Scientist: A phenylalanine on one strand of the target has all three binder helices gathered around it. The target is a PepSY domain-containing protein from Hyphomicrobiales, and the binder is a 69-residue minibinder.

Target sequence: MSHERIKLSGRIVHVFAHRFVVQTAKGAVLADLTPHGADLVKLRIGADVNLEGEMKPSELKVTRFVCDDDSVTIEHKKKPDHAHHEPADPTTAVDAARAAGFEPTGTPRRKPKHFELEGRRNGQDYELHVELDGRIRKARLVGDDHEAA

Starting binder: SLMEGFSPEQKELAERFRAFFREVVGDPARAEREFRLGLAIFAVALERGTPEDFRRILEDNMEAFLEQQ

Folding the sequences together gives this model.
Amino acid sequence: MSHERIKLSGRIVHVFAHRFVVQTAKGAVLADLTPHGADLVKLRIGADVNLEGEMKPSELKVTRFVCDDDSVTIEHKKKPDHAHHEPADPTTAVDAARAAGFEPTGTPRRKPKHFELEGRRNGQDYELHVELDGRIRKARLVGDDHEAA
Amino acid sequence: SLMEGFSPEQKELAERFRAFFREVVGDPARAEREFRLGLAIFAVALERGTPEDFRRILEDNMEAFLEQQ
Repeated sequence: MSHERIKLSGRIVHVFAHRFVVQTAKGAVLADLTPHGADLVKLRIGADVNLEGEMKPSELKVTRFVCDDDSVTIEHKKKPDHAHHEPADPTTAVDAARAAGFEPTGTPRRKPKHFELEGRRNGQDYELHVELDGRIRKARLVGDDHEAA
Repeated sequence: SLMEGFSPEQKELAERFRAFFREVVGDPARAEREFRLGLAIFAVALERGTPEDFRRILEDNMEAFLEQQ
């Protein structure tokens, strides 16, 4: 019977948000706990761990994390609609910026609940935050008039 | 160097990633450390040979880092 689940053991050598790199006998493996799973464990560089999960082309989707006194099961049941899987076309953000008088000057970047893109108006560069429904939430002048906090 | 094996496109993405940390973190020394940690993770993904996954993972981790701040 074909299986996509694997088991591996190794030492944590890098940690970044909900992902970590584990050094195994067969080489480095990138592992993903999900944001929720990362709250359930303590990732310590240098710790020896045993992992189970589904190996994807670029990363292991961890379903079981074992480190000394901690044994945690992590569920990848289904993704919330607000990830980069929510159906939202970046051209919506481009169209909204144009409708508001900006000339888009870059590729929109997708965030969980909005797009970020650069636009030009009257020869000045702006940073735009556009809701997934096309409503512009923020337009800030870049470099000349910094209104942060 | 962590970027020695990167294509020109990947180096451009990495520089955008560096600029992101400098703006979000504020402290230059910490920003550089966080950038290098993130880049090391992406180098592992690149080593497995999926360019589309490299871009996707980079963007996902930028988003996750923002939520951490």

What surrounds that ring?

Colleague: Target Phe16 meets binder Phe17, Phe21, Ile41, Asn61 and Phe65. Nearby, the target offers nonpolar Val21 and Leu30, and polar His14, Arg19 and Ser58. Every verdict on binding comes from a predicted interface score, and the structures too are computed, not measured. Each variant is compared with the reference, the best design so far.

Scientist: What about histidine in place of binder Leu37, on helix 2, which grazes target His14 and Val15?

Colleague: Computed binding is about the same, so the reference stays. The histidine hydrogen-bonds to the backbone of target Val15, perhaps just repaying the cost of taking a polar group out of water.

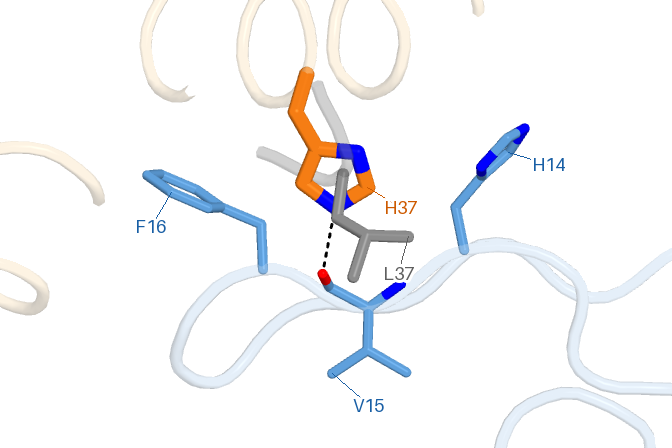
Histidine in place of binder Leu37, with the old side chain gray, the new one orange, and target His14, Val15 and Phe16 blue. In every panel, a dashed line is a polar contact in that particular model; the text goes by what most predictions agree on, which may be fewer bonds.

Scientist: And tyrosines in place of binder Phe21 and Leu66? The first rests against target Phe16 from helix 1; the second, on helix 3, has no lasting contact.

Colleague: The variant is level by the score and is set aside. Tyr21 keeps the ring contact, while Tyr66 brushes target Glu116 and Glu127. A new salt bridge from binder Glu67 to target Arg137 may offset packing lost at target Ser58 and Leu30.

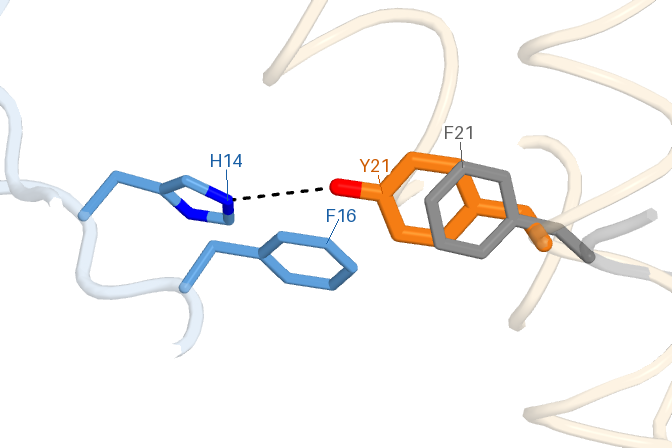
Tyrosine in place of binder Phe21, with target His14 and Phe16.

Scientist: Alanine in place of binder Glu67, which has no regular target partner on helix 3?

Colleague: Little changes in silico, and the glutamate stays. Alanine finds no partner either, suggesting this side chain contributes little.

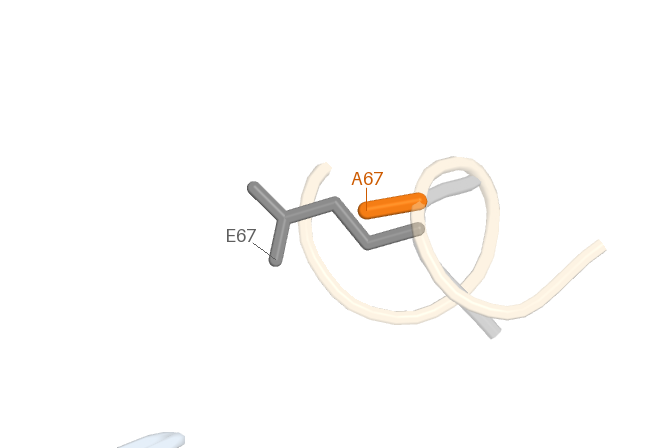
Alanine in place of binder Glu67, with no target residue close enough to show.

Scientist: Binder Asp53, on helix 3, lies against target Ser58 and hydrogen-bonds to it. What does glutamate in place of Asp53 do?

Colleague: Computed binding holds steady, leaving the reference unchanged. The longer acid only skims Ser58, and binder Phe42 now meets target Phe16. That hydrogen bond appears dispensable.

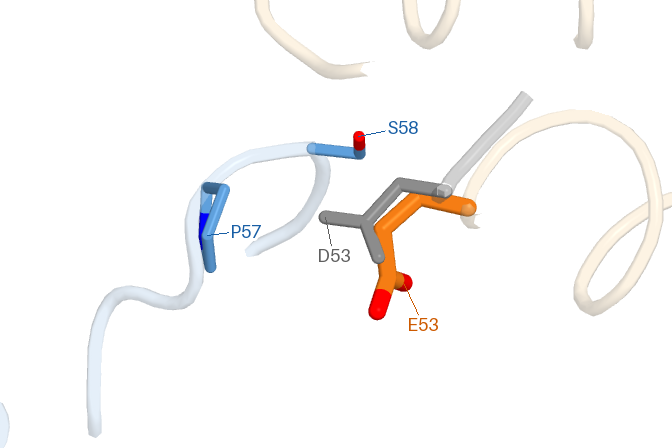
Glutamate in place of binder Asp53, with target Pro57 and Ser58.

Scientist: Then tyrosine in place of that same Asp53, with threonine in place of binder Arg56, a helix 3 residue without steady contact?

Colleague: This variant underperforms in silico. Its placement on the target is uncertain, so contacts cannot explain the drop or assign it to either mutation.

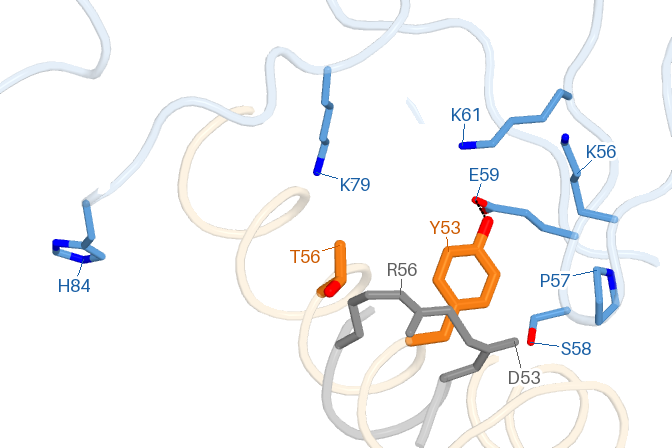
Tyrosine and threonine in place of binder Asp53 and Arg56, with target residues including Ser58 and Glu59.

Scientist: Binder Ile41, on helix 2, touches target His14, Phe16, Val21 and Leu30. How about leucine in place of Ile41 and lysine in place of the unengaged Arg56?

Colleague: They tie with the reference and are not kept. Leucine retains those contacts except Phe16, lysine stays free, and binder Ala45 gains a backbone hydrogen bond to target Ser58. The patch seems to accept a similar aliphatic shape.

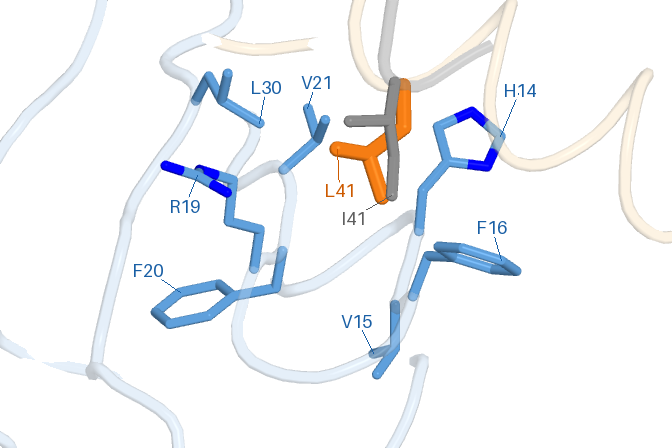
Leucine in place of binder Ile41, with target residues including His14, Phe16, Val21 and Leu30.

Scientist: On helix 3, tryptophan in place of binder Asn61 and alanine in place of Met62? Asn61 lies against target Phe16 and Arg19; Met62 has no stable contact.

Colleague: Computed binding goes down, and no reliable arrangement emerges. Tryptophan may be too bulky there, or losing methionine may loosen the binder's fold; the pair cannot distinguish these.

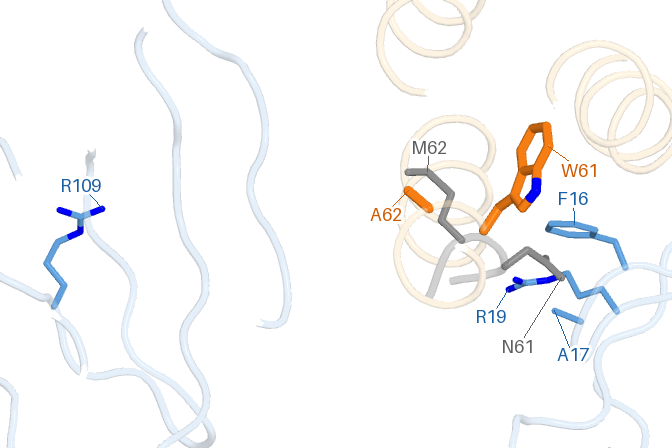
Tryptophan and alanine in place of binder Asn61 and Met62, with target Phe16, Ala17, Arg19 and Arg109.

Scientist: Valine in place of binder Phe17, which leans on target Phe16 from helix 1?

Colleague: It is comparable by the score, so Phe17 remains. Valine loses the contact, while binder Arg48 gains a hydrogen bond to the backbone of target Ala28. The other residues around Phe16 may cover it adequately.

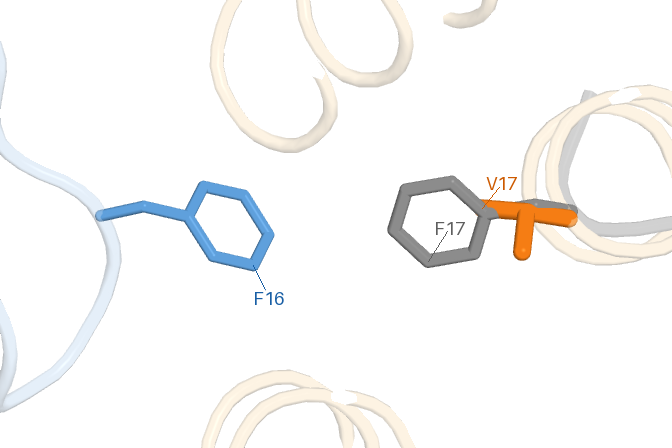
Valine in place of binder Phe17, with target Phe16.

Scientist: On helix 2, binder Glu34 grazes target Phe16, and binder Arg48 skims target Met55 through Ser58. What of valine in place of Glu34 and tyrosine in place of Arg48?

Colleague: The pair is inferior by the score. With no dependable pose, the cause is unclear, though both mutations exchange a charged side chain for a greasier one.

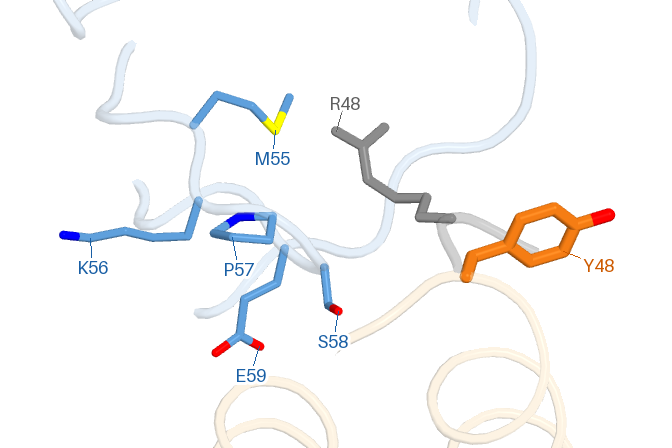
Tyrosine in place of binder Arg48, with target Met55 through Glu59.

Scientist: On helix 1, tyrosine in place of binder Arg16, which lacks a steady contact, and leucine in place of Phe21, which rests on target Phe16?

Colleague: This variant outperforms the reference in silico and replaces it. Binder Tyr16 finds no partner, and Leu21 only brushes Phe16. Binder Ile41 gains target Phe20, while binder Val44 loses target Val29. A smaller side chain may let the helices settle differently, but neither mutation is isolated.

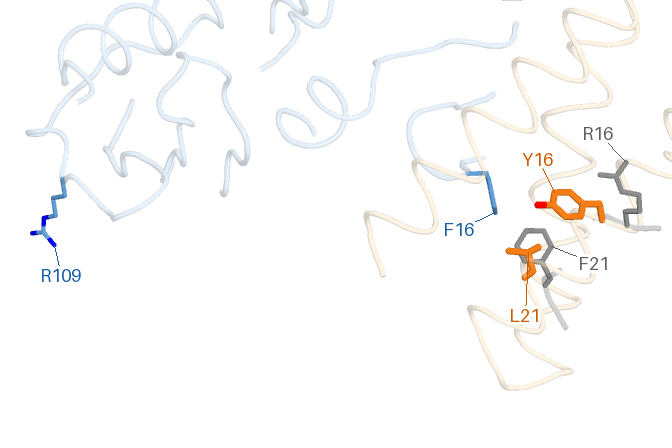
Tyrosine and leucine in place of binder Arg16 and Phe21, with target Phe16 and Arg109.

Scientist: From there, threonine in place of binder Gly49 and serine in place of Asp53? The loop glycine lightly touches target Ser58, the aspartate's hydrogen-bond partner.

Colleague: Computed binding goes down. Thr49 presses against Ser58, Ser53 hardly reaches it, and binder Val44 regains target Val29. The cost could lie in losing either the glycine's flexibility or the acid.

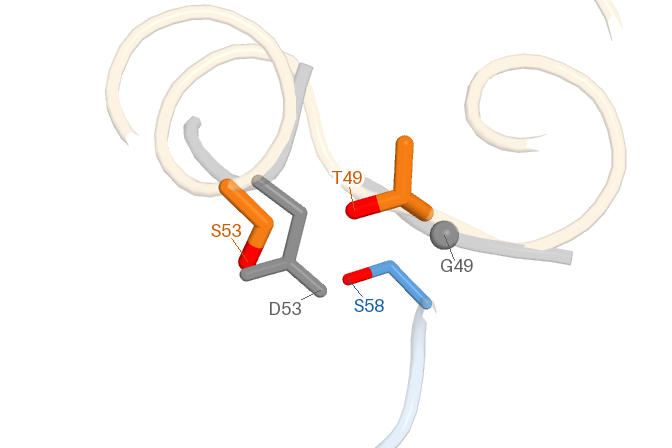
Threonine and serine in place of binder Gly49 and Asp53, with target Ser58.

Scientist: What about histidine in place of binder Leu37 in this reference, where the leucine just grazes target Phe16?

Colleague: It is far superior by the score and becomes the reference. His37 hydrogen-bonds to target His14 and nestles against it and target Ile45. Binder Leu21 and Gln68 settle onto target Phe16 and Ala17 respectively, and binder Asp60 escapes a like charge, target Asp32, although binder Ile41 loses target His14 and Phe20. The same mutation is neutral in the starting design, so the helix 1 mutations probably let histidine sit more favorably.

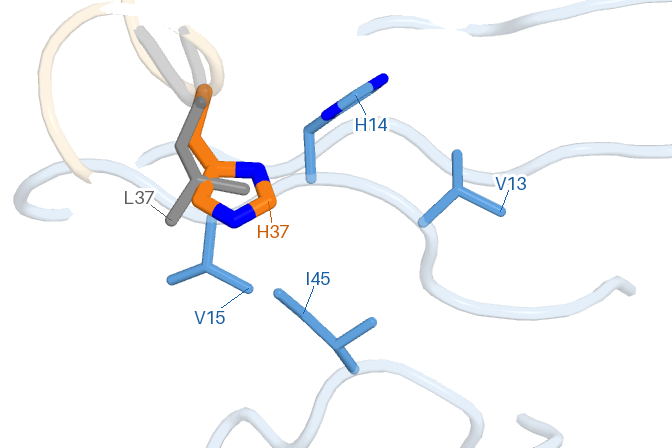
Histidine in place of binder Leu37, with target Val13, His14, Val15 and Ile45.

Scientist: Next door, tyrosine in place of binder Gly38, which has only a glancing contact with target Phe16?

Colleague: That underperforms in silico. Tyrosine lies against Phe16, but the binder shifts. Despite new contacts from helix 3, binder Phe17, Ile41 and Gln68 lose target Phe16, Val15 and Ala17 respectively. There is probably too little room for a ring.

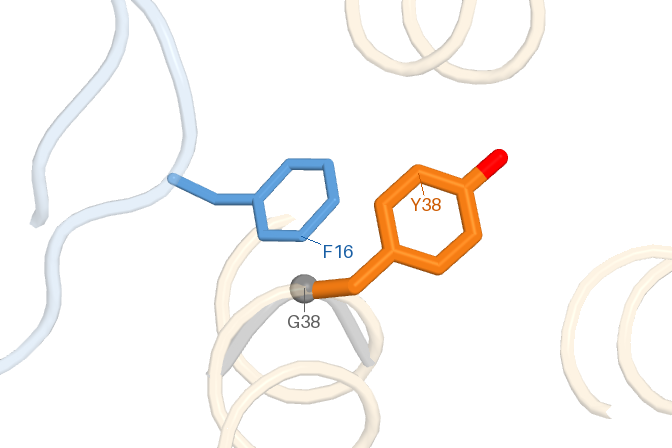
Tyrosine in place of binder Gly38, with target Phe16.

Scientist: Lysine in place of binder Leu21, and glutamate in place of Asp60? Leu21 touches target Phe16; Asp60, on helix 3, hydrogen-bonds to target His18 and forms a salt bridge with target Arg19.

Colleague: The variant is inferior by the score. Lysine still meets Phe16 and glutamate keeps the bridge, but the His18 bond disappears and other contacts reshuffle. Either a charge beside the ring or an overlong acid could be responsible.

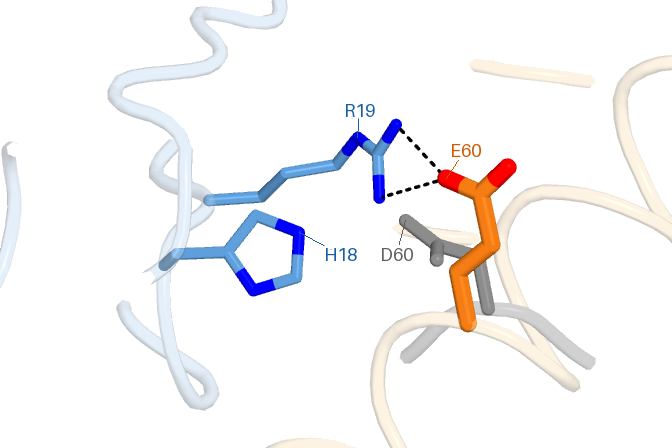
Glutamate in place of binder Asp60, with target His18 and Arg19.

Scientist: Valine in place of binder Arg48, which skims target Ala28, Met55, Pro57 and Ser58, plus threonine in place of Asp53, Ser58's partner?

Colleague: Computed binding goes down sharply. Both new residues sit against Ser58 and packing increases elsewhere, so contacts don't explain it. Lost charges, or two beta-branched residues that suit helices poorly, might.

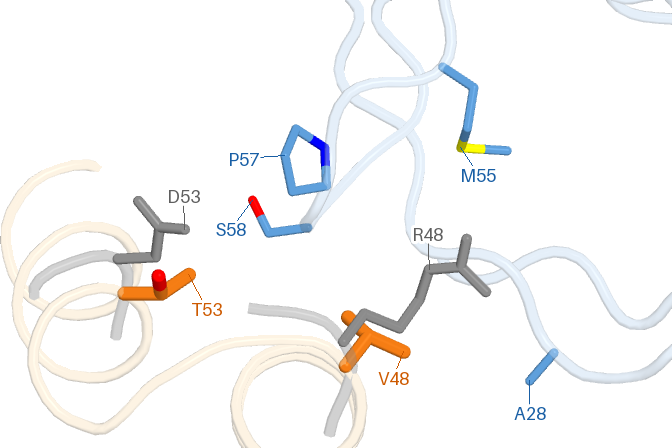
Valine and threonine in place of binder Arg48 and Asp53, with target Ala28, Met55, Pro57 and Ser58.

Scientist: Glutamine in place of binder Asn61, which now touches target Phe16 and hydrogen-bonds to target Arg19?

Colleague: It performs about equally in silico, so asparagine stays. Glutamine hydrogen-bonds to target His18, Arg19 and the Phe16 backbone. Ordering a longer side chain may cancel what those bonds offer.

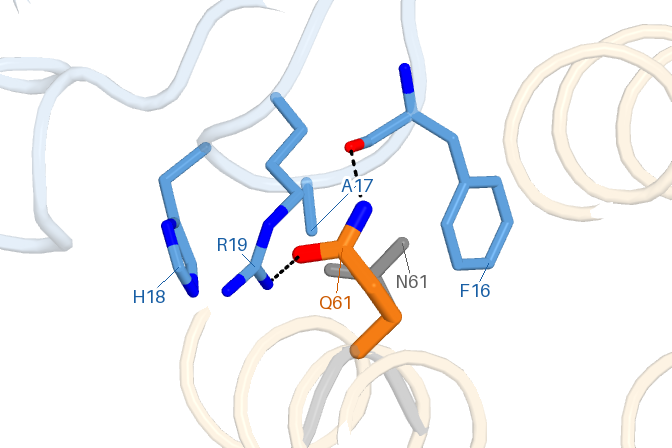
Glutamine in place of binder Asn61, with target Phe16 through Arg19.

Scientist: And arginine in place of binder Tyr16, with leucine in place of Phe42 on helix 2? Neither old residue steadily touches the target.

Colleague: Computed binding goes up, and both mutations are kept. Neither new residue engages the target, while binder Ile41 loses target Val15 and binder Asp53 loses its hydrogen bond to target Ser58. Contacts don't explain the gain; an effect within the binder's own fold is possible.

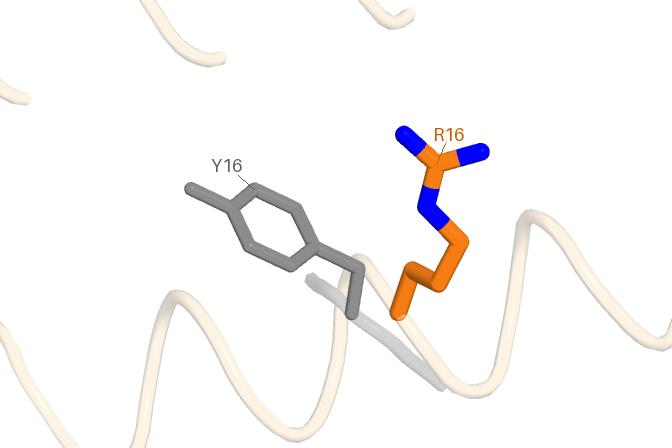
Arginine in place of binder Tyr16, with no target residue close enough to show.

Scientist: Which design ranks highest overall?

Colleague: That last variant, which is far superior to the start by the score and differs from it at Leu21, His37 and Leu42.

Its sequence: SLMEGFSPEQKELAERFRAFLREVVGDPARAEREFRHGLAILAVALERGTPEDFRRILEDNMEAFLEQQ

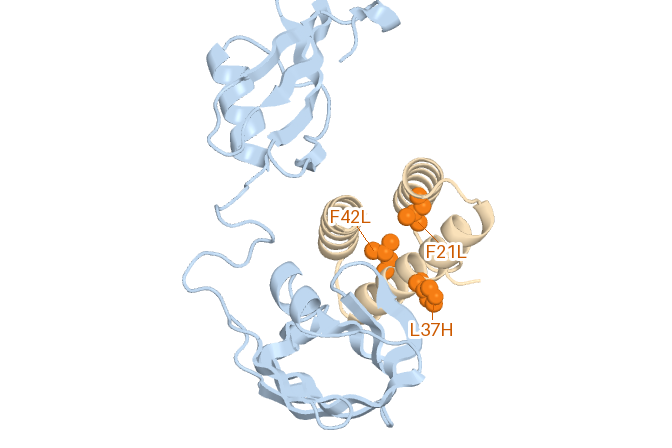
The whole final complex, with the target pale blue, the binder pale orange, and side chains that differ from the start as orange spheres.

Scientist: So what does this target want from a binder?

Colleague: The predictions favor a nonpolar surround for target Phe16, built from binder Phe17, Leu21, Ile41 and Phe65, with aliphatic Ile41 and Val44 covering the patch around target Val21 and Leu30. They favor histidine at binder position 37 against target His14 and Ile45, though its benefit depends on the rest of the binder. Around target His18 and Arg19, they favor aspartate at binder position 60 and an amide at 61.

Near target Ser58, either acid serves at binder position 53. Every variant lacking that acid, or binder Arg48, ranks lower, although each carries a second mutation. The predictions also discourage a bulky ring at binder position 38 and, less certainly, tryptophan at 61 or lysine at 21. Extra contacts alone do not reliably raise computed binding.